# Substitutions in a minibinder designed against a Bacillaceae ribosomal-protein-S18p-alanine acetyltransferase

Target acetyltransferase: MIEQEEKEEKYTFRFMTPEDIEDVVRVERDAFRVPWDPSVFMQELTLNQFAHYIVYEESGTIFGYCGMWVVMEEAQITNVGIHSSHRGQGHGERLMRYVLAFLRHLGVVKVSLEVRVSNEVAQRLYKKVGFLKGGIRKNYYADNQEDALVMWVELDDE

Starting 73-residue minibinder: GAAEILAKFRSFTKEAEEKVAKSTSPLAKFIARAVEIFARYLERAEKDPELANDEGFQAKMYRNQANFLKLLQ

The predicted pose of the binder on its target:
Amino acid sequence: MIEQEEKEEKYTFRFMTPEDIEDVVRVERDAFRVPWDPSVFMQELTLNQFAHYIVYEESGTIFGYCGMWVVMEEAQITNVGIHSSHRGQGHGERLMRYVLAFLRHLGVVKVSLEVRVSNEVAQRLYKKVGFLKGGIRKNYYADNQEDALVMWVELDDE
Amino acid sequence: GAAEILAKFRSFTKEAEEKVAKSTSPLAKFIARAVEIFARYLERAEKDPELANDEGFQAKMYRNQANFLKLLQ
């Protein structure tokens, strides 16, 4: 009981704010081959009413984040990033499970994402939390013309 | 009613597709994915009058349409 409560207080989830963008970009540049500019995050936070961004903190220091778009009763995950200092510790799974619970609370019934066909680590994470393989978007990634694997999961009411 | 809602969504999804042609920005990606989702809901409602006439469904469609049109401006 006490150990579990201390662990939960150390790690927190909250909504991203414009003040977080500099820290999030550090995670983005660590985690992705073609990172988003700060202006893209600002545009998502201030212009796109369908967008939701969650940051993952250890004692107030951001080390992870996840973005999503919610349209009707469906959601699309945009990015999932965990800084290399915190990888291999189950944080990706914890973040994704928190996000799916949040989306269920919003009434979302289906969640989709795109992932590089070569990104086996991310694909294993998504399978672990319940995503299934769907179709392929050919030549989806501009940097190397890599295909995207579309993955999806249906959310239960319970 | 339902026919009016469906006609409006069909019209604005066509307009949105024309606007996002050949852009790879995250905003363009959002618009493309939103249009895909809207198209599936439009197809379901066209085939299911009970859904099309559901007040909860209509309210959600109106809200999402208004927000999406605002974004396109």

The binder's helices 2 and 4 lay across a target surface of strand residues, including Trp69, Val71 and Gln76, bordered by loops carrying Phe50, Met72 and Tyr140. All structures and effects on binding described here were computed, so they are plausible estimates and not measurements. Each design was compared with the template, the best sequence up to that point.

## N64E

Binder Asn64, in helix 4, packed against target Phe50 and Met72 and hydrogen-bonded to the Met72 backbone. With glutamate there, the design scored above the starting sequence and became the template. Glu64 kept the same contacts, while binder Lys60 lost its salt bridge to target Glu73. The contacts did not explain the gain.

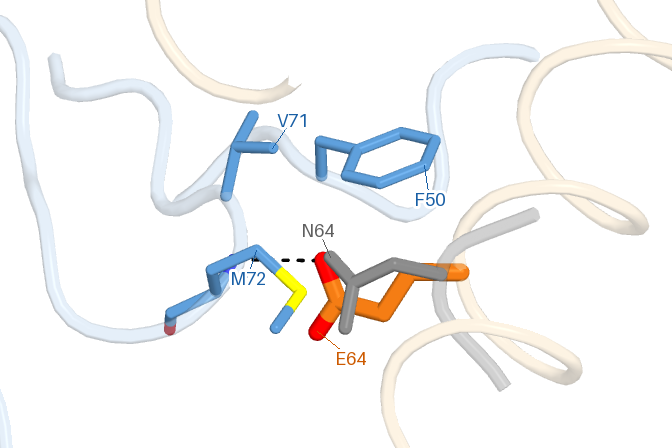
N64E beside target Phe50, Val71 and Met72, with the old side chain gray, the new one orange and target residues blue. Here and below, any dashes link polar atoms that lie close in one sampled model; the text counts only contacts that most of the models share.

## A34V/E64W

Ala34, in helix 2, only grazed target Val71, while Glu64 sat against Phe50 and Met72. Enlarging both lowered predicted affinity sharply. Val34 packed against target Val71, and Trp64 spread over Phe50, Val70, Val71 and Met72 but lacked the backbone hydrogen bond. That loss or crowding may have been responsible, although the substitutions were not separated.

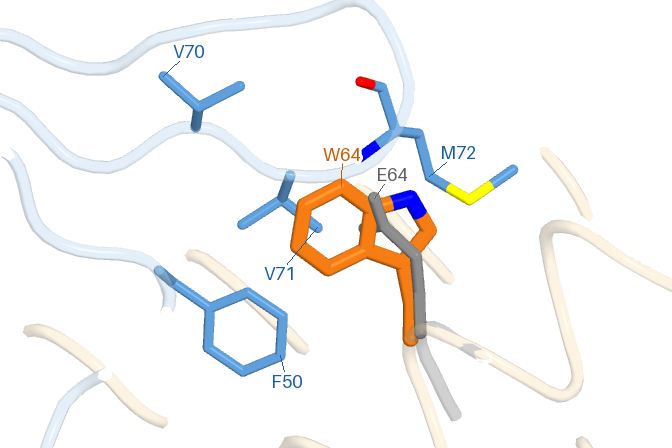
E64W with target Phe50, Val70, Val71 and Met72.

## L71F

The binder's Leu71, late in helix 4, rested on target Asn48. Phenylalanine scored level with the template and was not retained. The ring also reached target Leu47, but binder Glu64 lost contact with Phe50, so the changes may have offset each other.

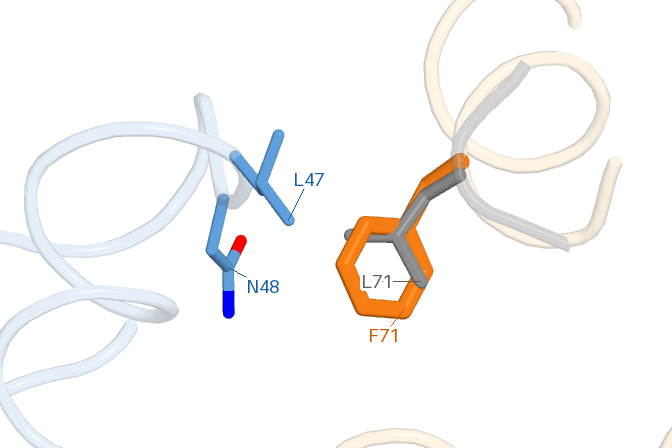
L71F near target Leu47 and Asn48.

## K60Y

Binder Lys60, in helix 4, lay against target Met72. The tyrosine design scored below the template. Tyr60 contacted Met72 and Glu73 and hydrogen-bonded to the Met72 backbone, but binder Phe57 came away from Met72, and Glu64 from Phe50. The rigid ring probably gained its contacts at its neighbors' expense.

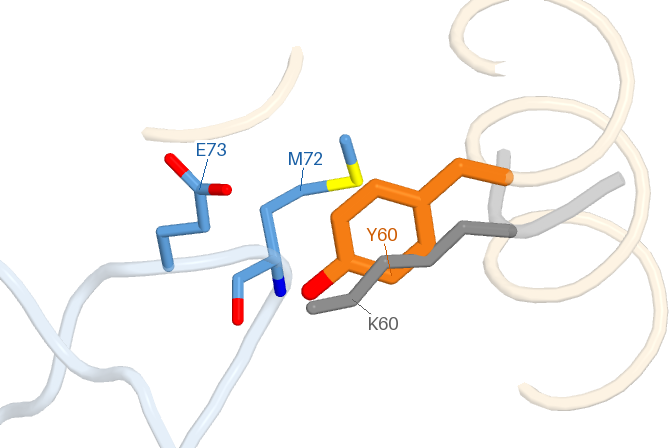
K60Y with target Met72 and Glu73.

## E36F/E64K

Glu36, in helix 2, formed a salt bridge with target Arg137, and Glu64 bonded to the backbone of target Met72. Replacing both acids put the design far below the template. No reliable binding arrangement emerged, so new contacts could not be assigned. The charge reversal at position 64 was a plausible cause, but was not tested alone.

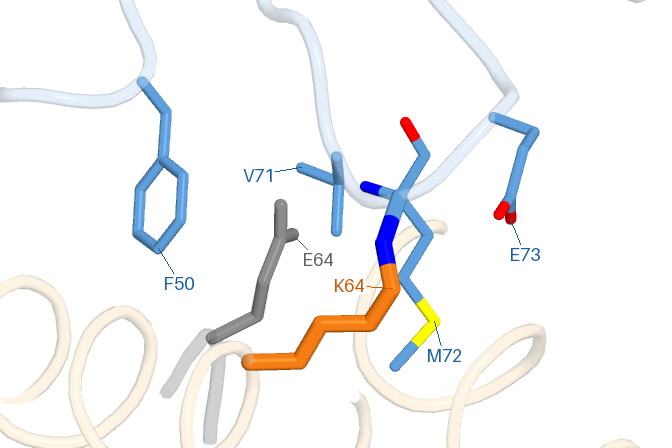
E64K with target Phe50, Val71, Met72 and Glu73.

## L71V

Binder Leu71, the contact for target Asn48, was shortened to valine. Predicted affinity was essentially unchanged, and leucine stayed. Val71 of the binder touched target Asn48 and Phe50, while Glu64 lost its Phe50 contact. The position appeared to accept nonpolar side chains of quite different sizes.

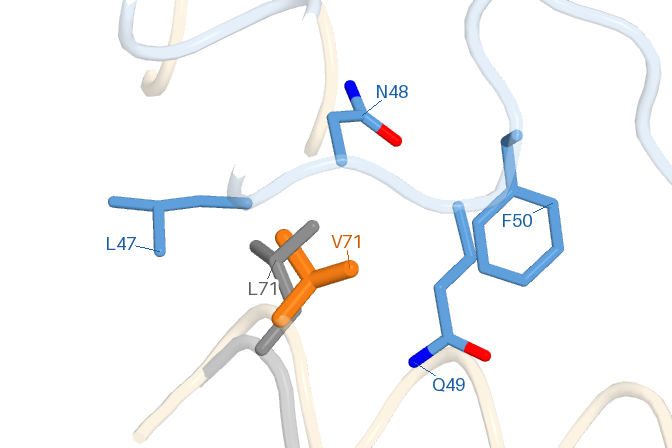
L71V beside target Leu47, Asn48, Gln49 and Phe50.

## Y41H

In the template, helix 2 residue Tyr41 packed against target Met72 and Glu74 and hydrogen-bonded to the Glu73 backbone. Histidine scored about the same and was not adopted. His41 touched all three residues and bonded to Glu73, which also gained a salt bridge from binder Arg44. The smaller polar ring apparently did much the same job.

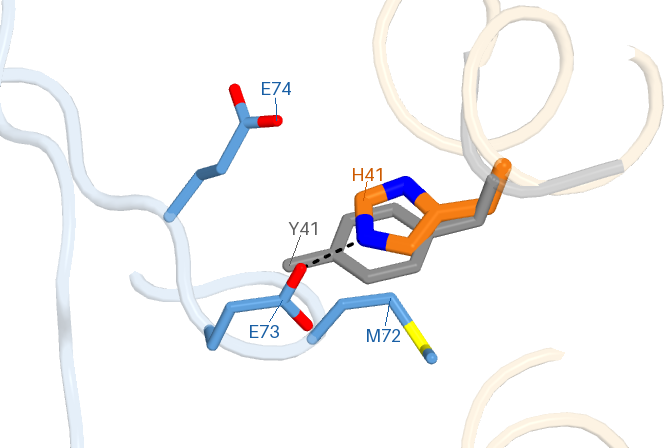
Y41H with target Met72, Glu73 and Glu74.

## E36I

Isoleucine replaced binder Glu36, the salt-bridge partner of target Arg137. The design scored on a par with the template, which was kept. Ile36 made no lasting contact with the target, suggesting that the salt bridge contributed little, as is common for ion pairs exposed to water.

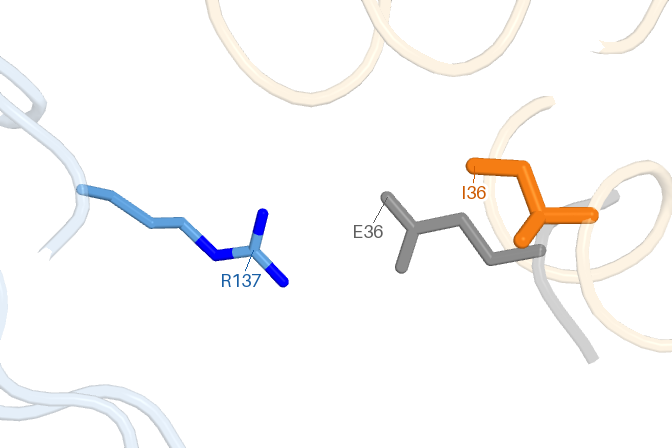
E36I near target Arg137.

## L71K

Lysine was placed at binder position 71, where leucine had touched target Asn48. Predicted affinity was lower. Lys71 reached target Leu47 and Asn48, as phenylalanine had, and binder Lys29 lost a hydrogen bond to target Tyr140. Since both nonpolar replacements were tolerated, the likely liability was a charge with no salt-bridge partner.

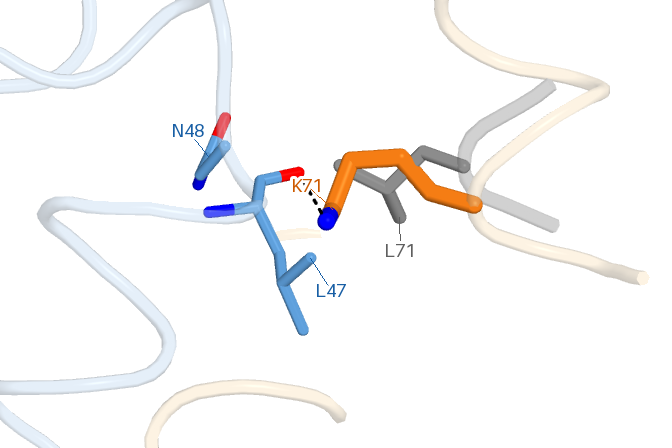
L71K with target Leu47 and Asn48.

## F68Y

Binder Phe68, in helix 4, packed against target Phe50. Adding a hydroxyl gave a design that scored below the template. Tyr68 still met Phe50 but formed no hydrogen bond to the target, so the polar group may have been shielded from water without compensation.

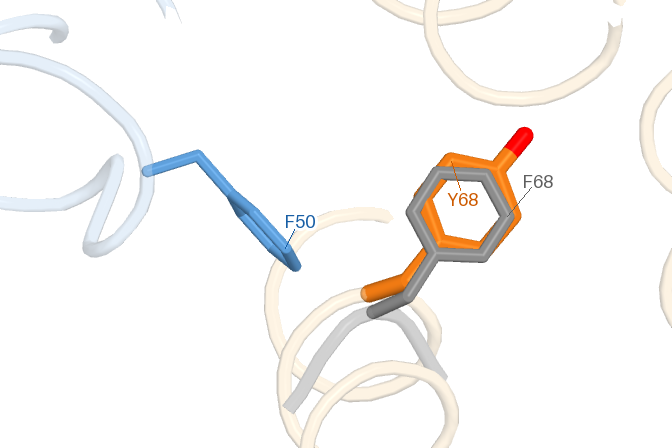
F68Y against target Phe50.

## R33E/F68N

Arg33, in helix 2, had a salt bridge to target Glu114, a hydrogen bond to Tyr140, and packing contacts with Gln76 and the like-charged Arg137. Binder Phe68 lay on target Phe50. With both replaced, predicted affinity was much lower, and the complex could not be modelled with confidence. Repulsion between binder Glu33 and target Glu114, loss of aromatic packing, or both could have been the cause.

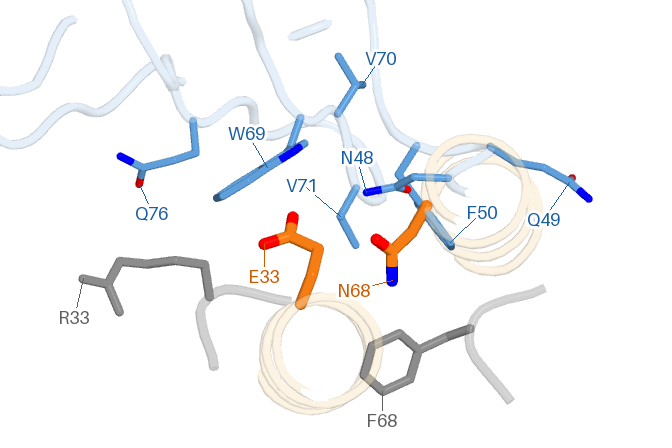
R33E/F68N laid onto the template's pose, with target Asn48, Gln49, Phe50, Trp69, Val70, Val71 and Gln76.

## Y41R

Arginine replaced binder Tyr41, whose ring lay against target Met72 and Glu74. This design scored below the template. Arg41 kept the Met72 contact and formed a salt bridge with Glu73, but lost the Glu74 packing and the backbone hydrogen bond. Together with the histidine result, this suggested that a hydrogen-bonding ring suited the acidic turn better than a flexible cation.

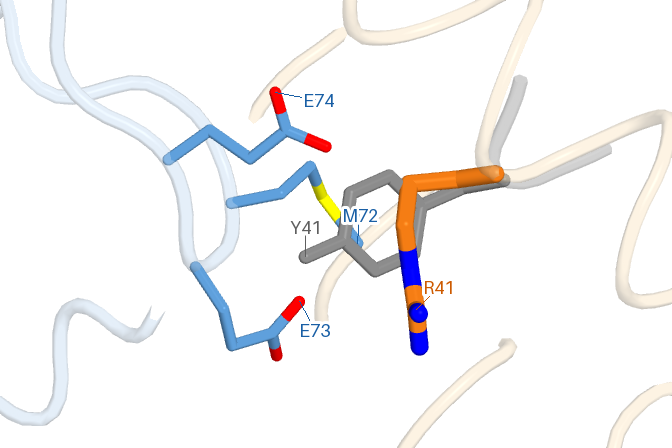
Y41R with target Met72, Glu73 and Glu74.

## R33T/E64Q

Binder Arg33 paired with target Glu114 and Tyr140, and Glu64 with the Met72 backbone. Making both uncharged left predicted affinity about where it was, and neither substitution was kept. Thr33 packed against target Trp69 and Gln76, Gln64 reproduced the glutamate's contacts, and binder Lys60 regained its salt bridge to Glu73. Neither original charge seemed essential, although opposing effects could have cancelled.

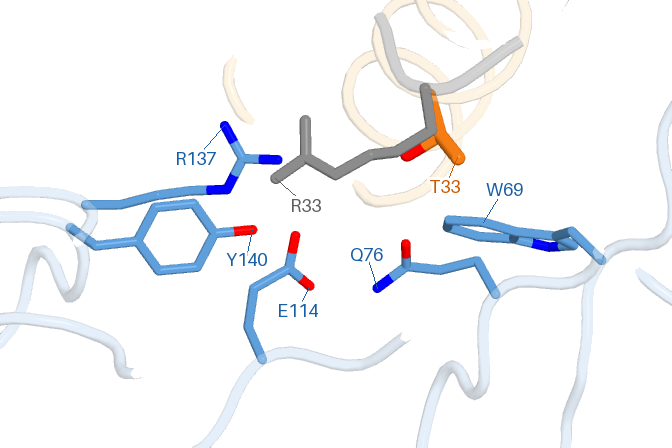
R33T with target Trp69, Gln76, Glu114, Arg137 and Tyr140.

## A34T

Binder Ala34, in marginal contact with target Val71, was changed to threonine. The design scored alongside the template and was set aside. Thr34 packed against Val71, while binder Glu64 lost contact with Phe50. Threonine resembles valine in shape, so this tolerance hinted that tryptophan had been the greater problem in A34V/E64W.

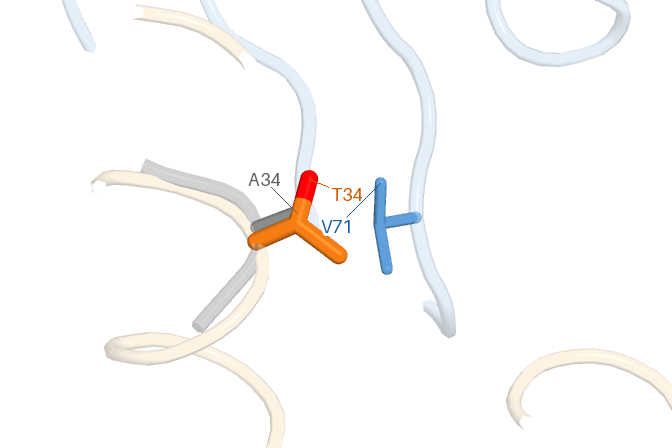
A34T beside target Val71.

## F30H/N67A

Phe30, in helix 2, packed against target Asn48, Phe50, Trp69 and Val71. Asn67, in helix 4, hydrogen-bonded to target Gln49 and touched Phe50. The double substitution scored far above the template and replaced it.

His30 kept the Trp69 contact, reached Thr78 and hydrogen-bonded to Gln76, including through a backbone group. Ala67 packed against Gln49 and Phe50. Binder Leu27 now met target Trp36, Val40 and Glu44, while binder Pro26 left Trp36 and Lys29 left Trp69 and Glu114. The start of helix 2 seemed to have settled into a better fit, but neither substitution could be credited alone.

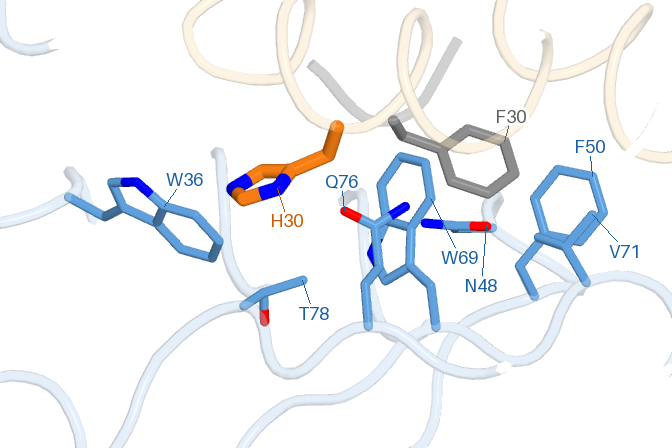
F30H with target Trp36, Asn48, Phe50, Trp69, Val71, Gln76 and Thr78.

## L27R/I37F

In the new template's helix 2, Leu27 contacted target Trp36, Val40, Glu44 and Trp69, and Ile37 contacted Val71, Met72 and Glu74. Substituting both lowered predicted affinity. Arg27 kept the leucine's contacts, adding a salt bridge to Glu44 and a hydrogen bond to Gln43. Phe37 exchanged Met72 for Ala75 and Gln76, while binder Tyr41 lost Glu74 and Phe57 lost Met72. Disturbed packing around Met72 or a charge among nonpolar residues may have outweighed the new bonds.

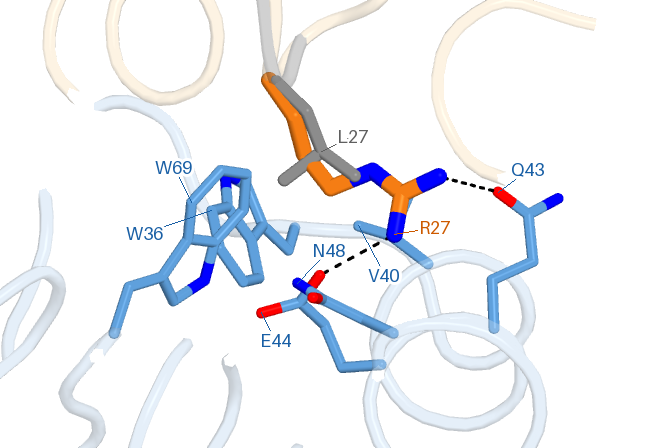
L27R with target Trp36, Val40, Gln43, Glu44, Asn48 and Trp69.

## Final design and interface preferences

The best design carried F30H/N64E/N67A and scored far above the starting binder, with a confidently predicted interface.

Final sequence: GAAEILAKFRSFTKEAEEKVAKSTSPLAKHIARAVEIFARYLERAEKDPELANDEGFQAKMYREQAAFLKLLQ

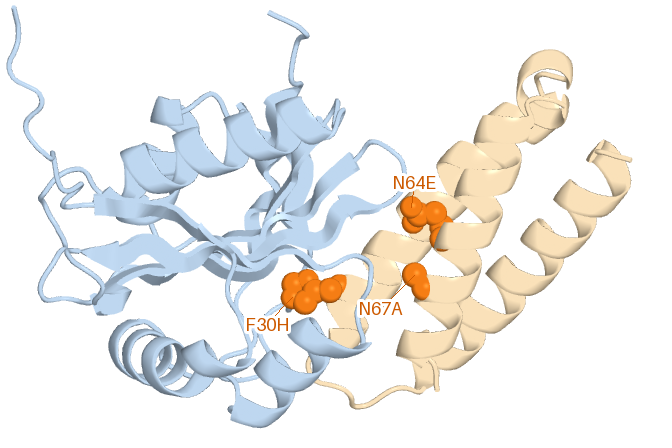
The final complex, with the target pale blue, the binder pale orange and side chains differing from the start as orange spheres.

The predictions favored a binder that enclosed target Met72 with Ile37, Tyr41, Phe57, Lys60, Met61 and Glu64, and covered Phe50 with Ala67, Phe68 and Leu71. Binder position 64 was best served by glutamate, or possibly glutamine, bonding to the Met72 backbone. Position 41 suited a polar ring, position 68 phenylalanine, and position 71 a nonpolar side chain. The largest predicted gain came from histidine at 30 together with alanine at 67, an arrangement in which His30 bonded to target Gln76 and Leu27 packed against Trp36, Val40 and Trp69. Binder salt bridges to target Arg137 and Glu114 appeared less important.

The predictions disfavored tyrosine at binder positions 60 and 68, arginine at 41 and lysine at 71. Tryptophan or lysine at 64, glutamate at 33, asparagine at 68, arginine at 27 and phenylalanine at 37 were also suspect, though each was seen only in a double substitution. Extra contacts alone did not reliably raise predicted affinity, particularly when the packing around target Met72 and Phe50 was disturbed.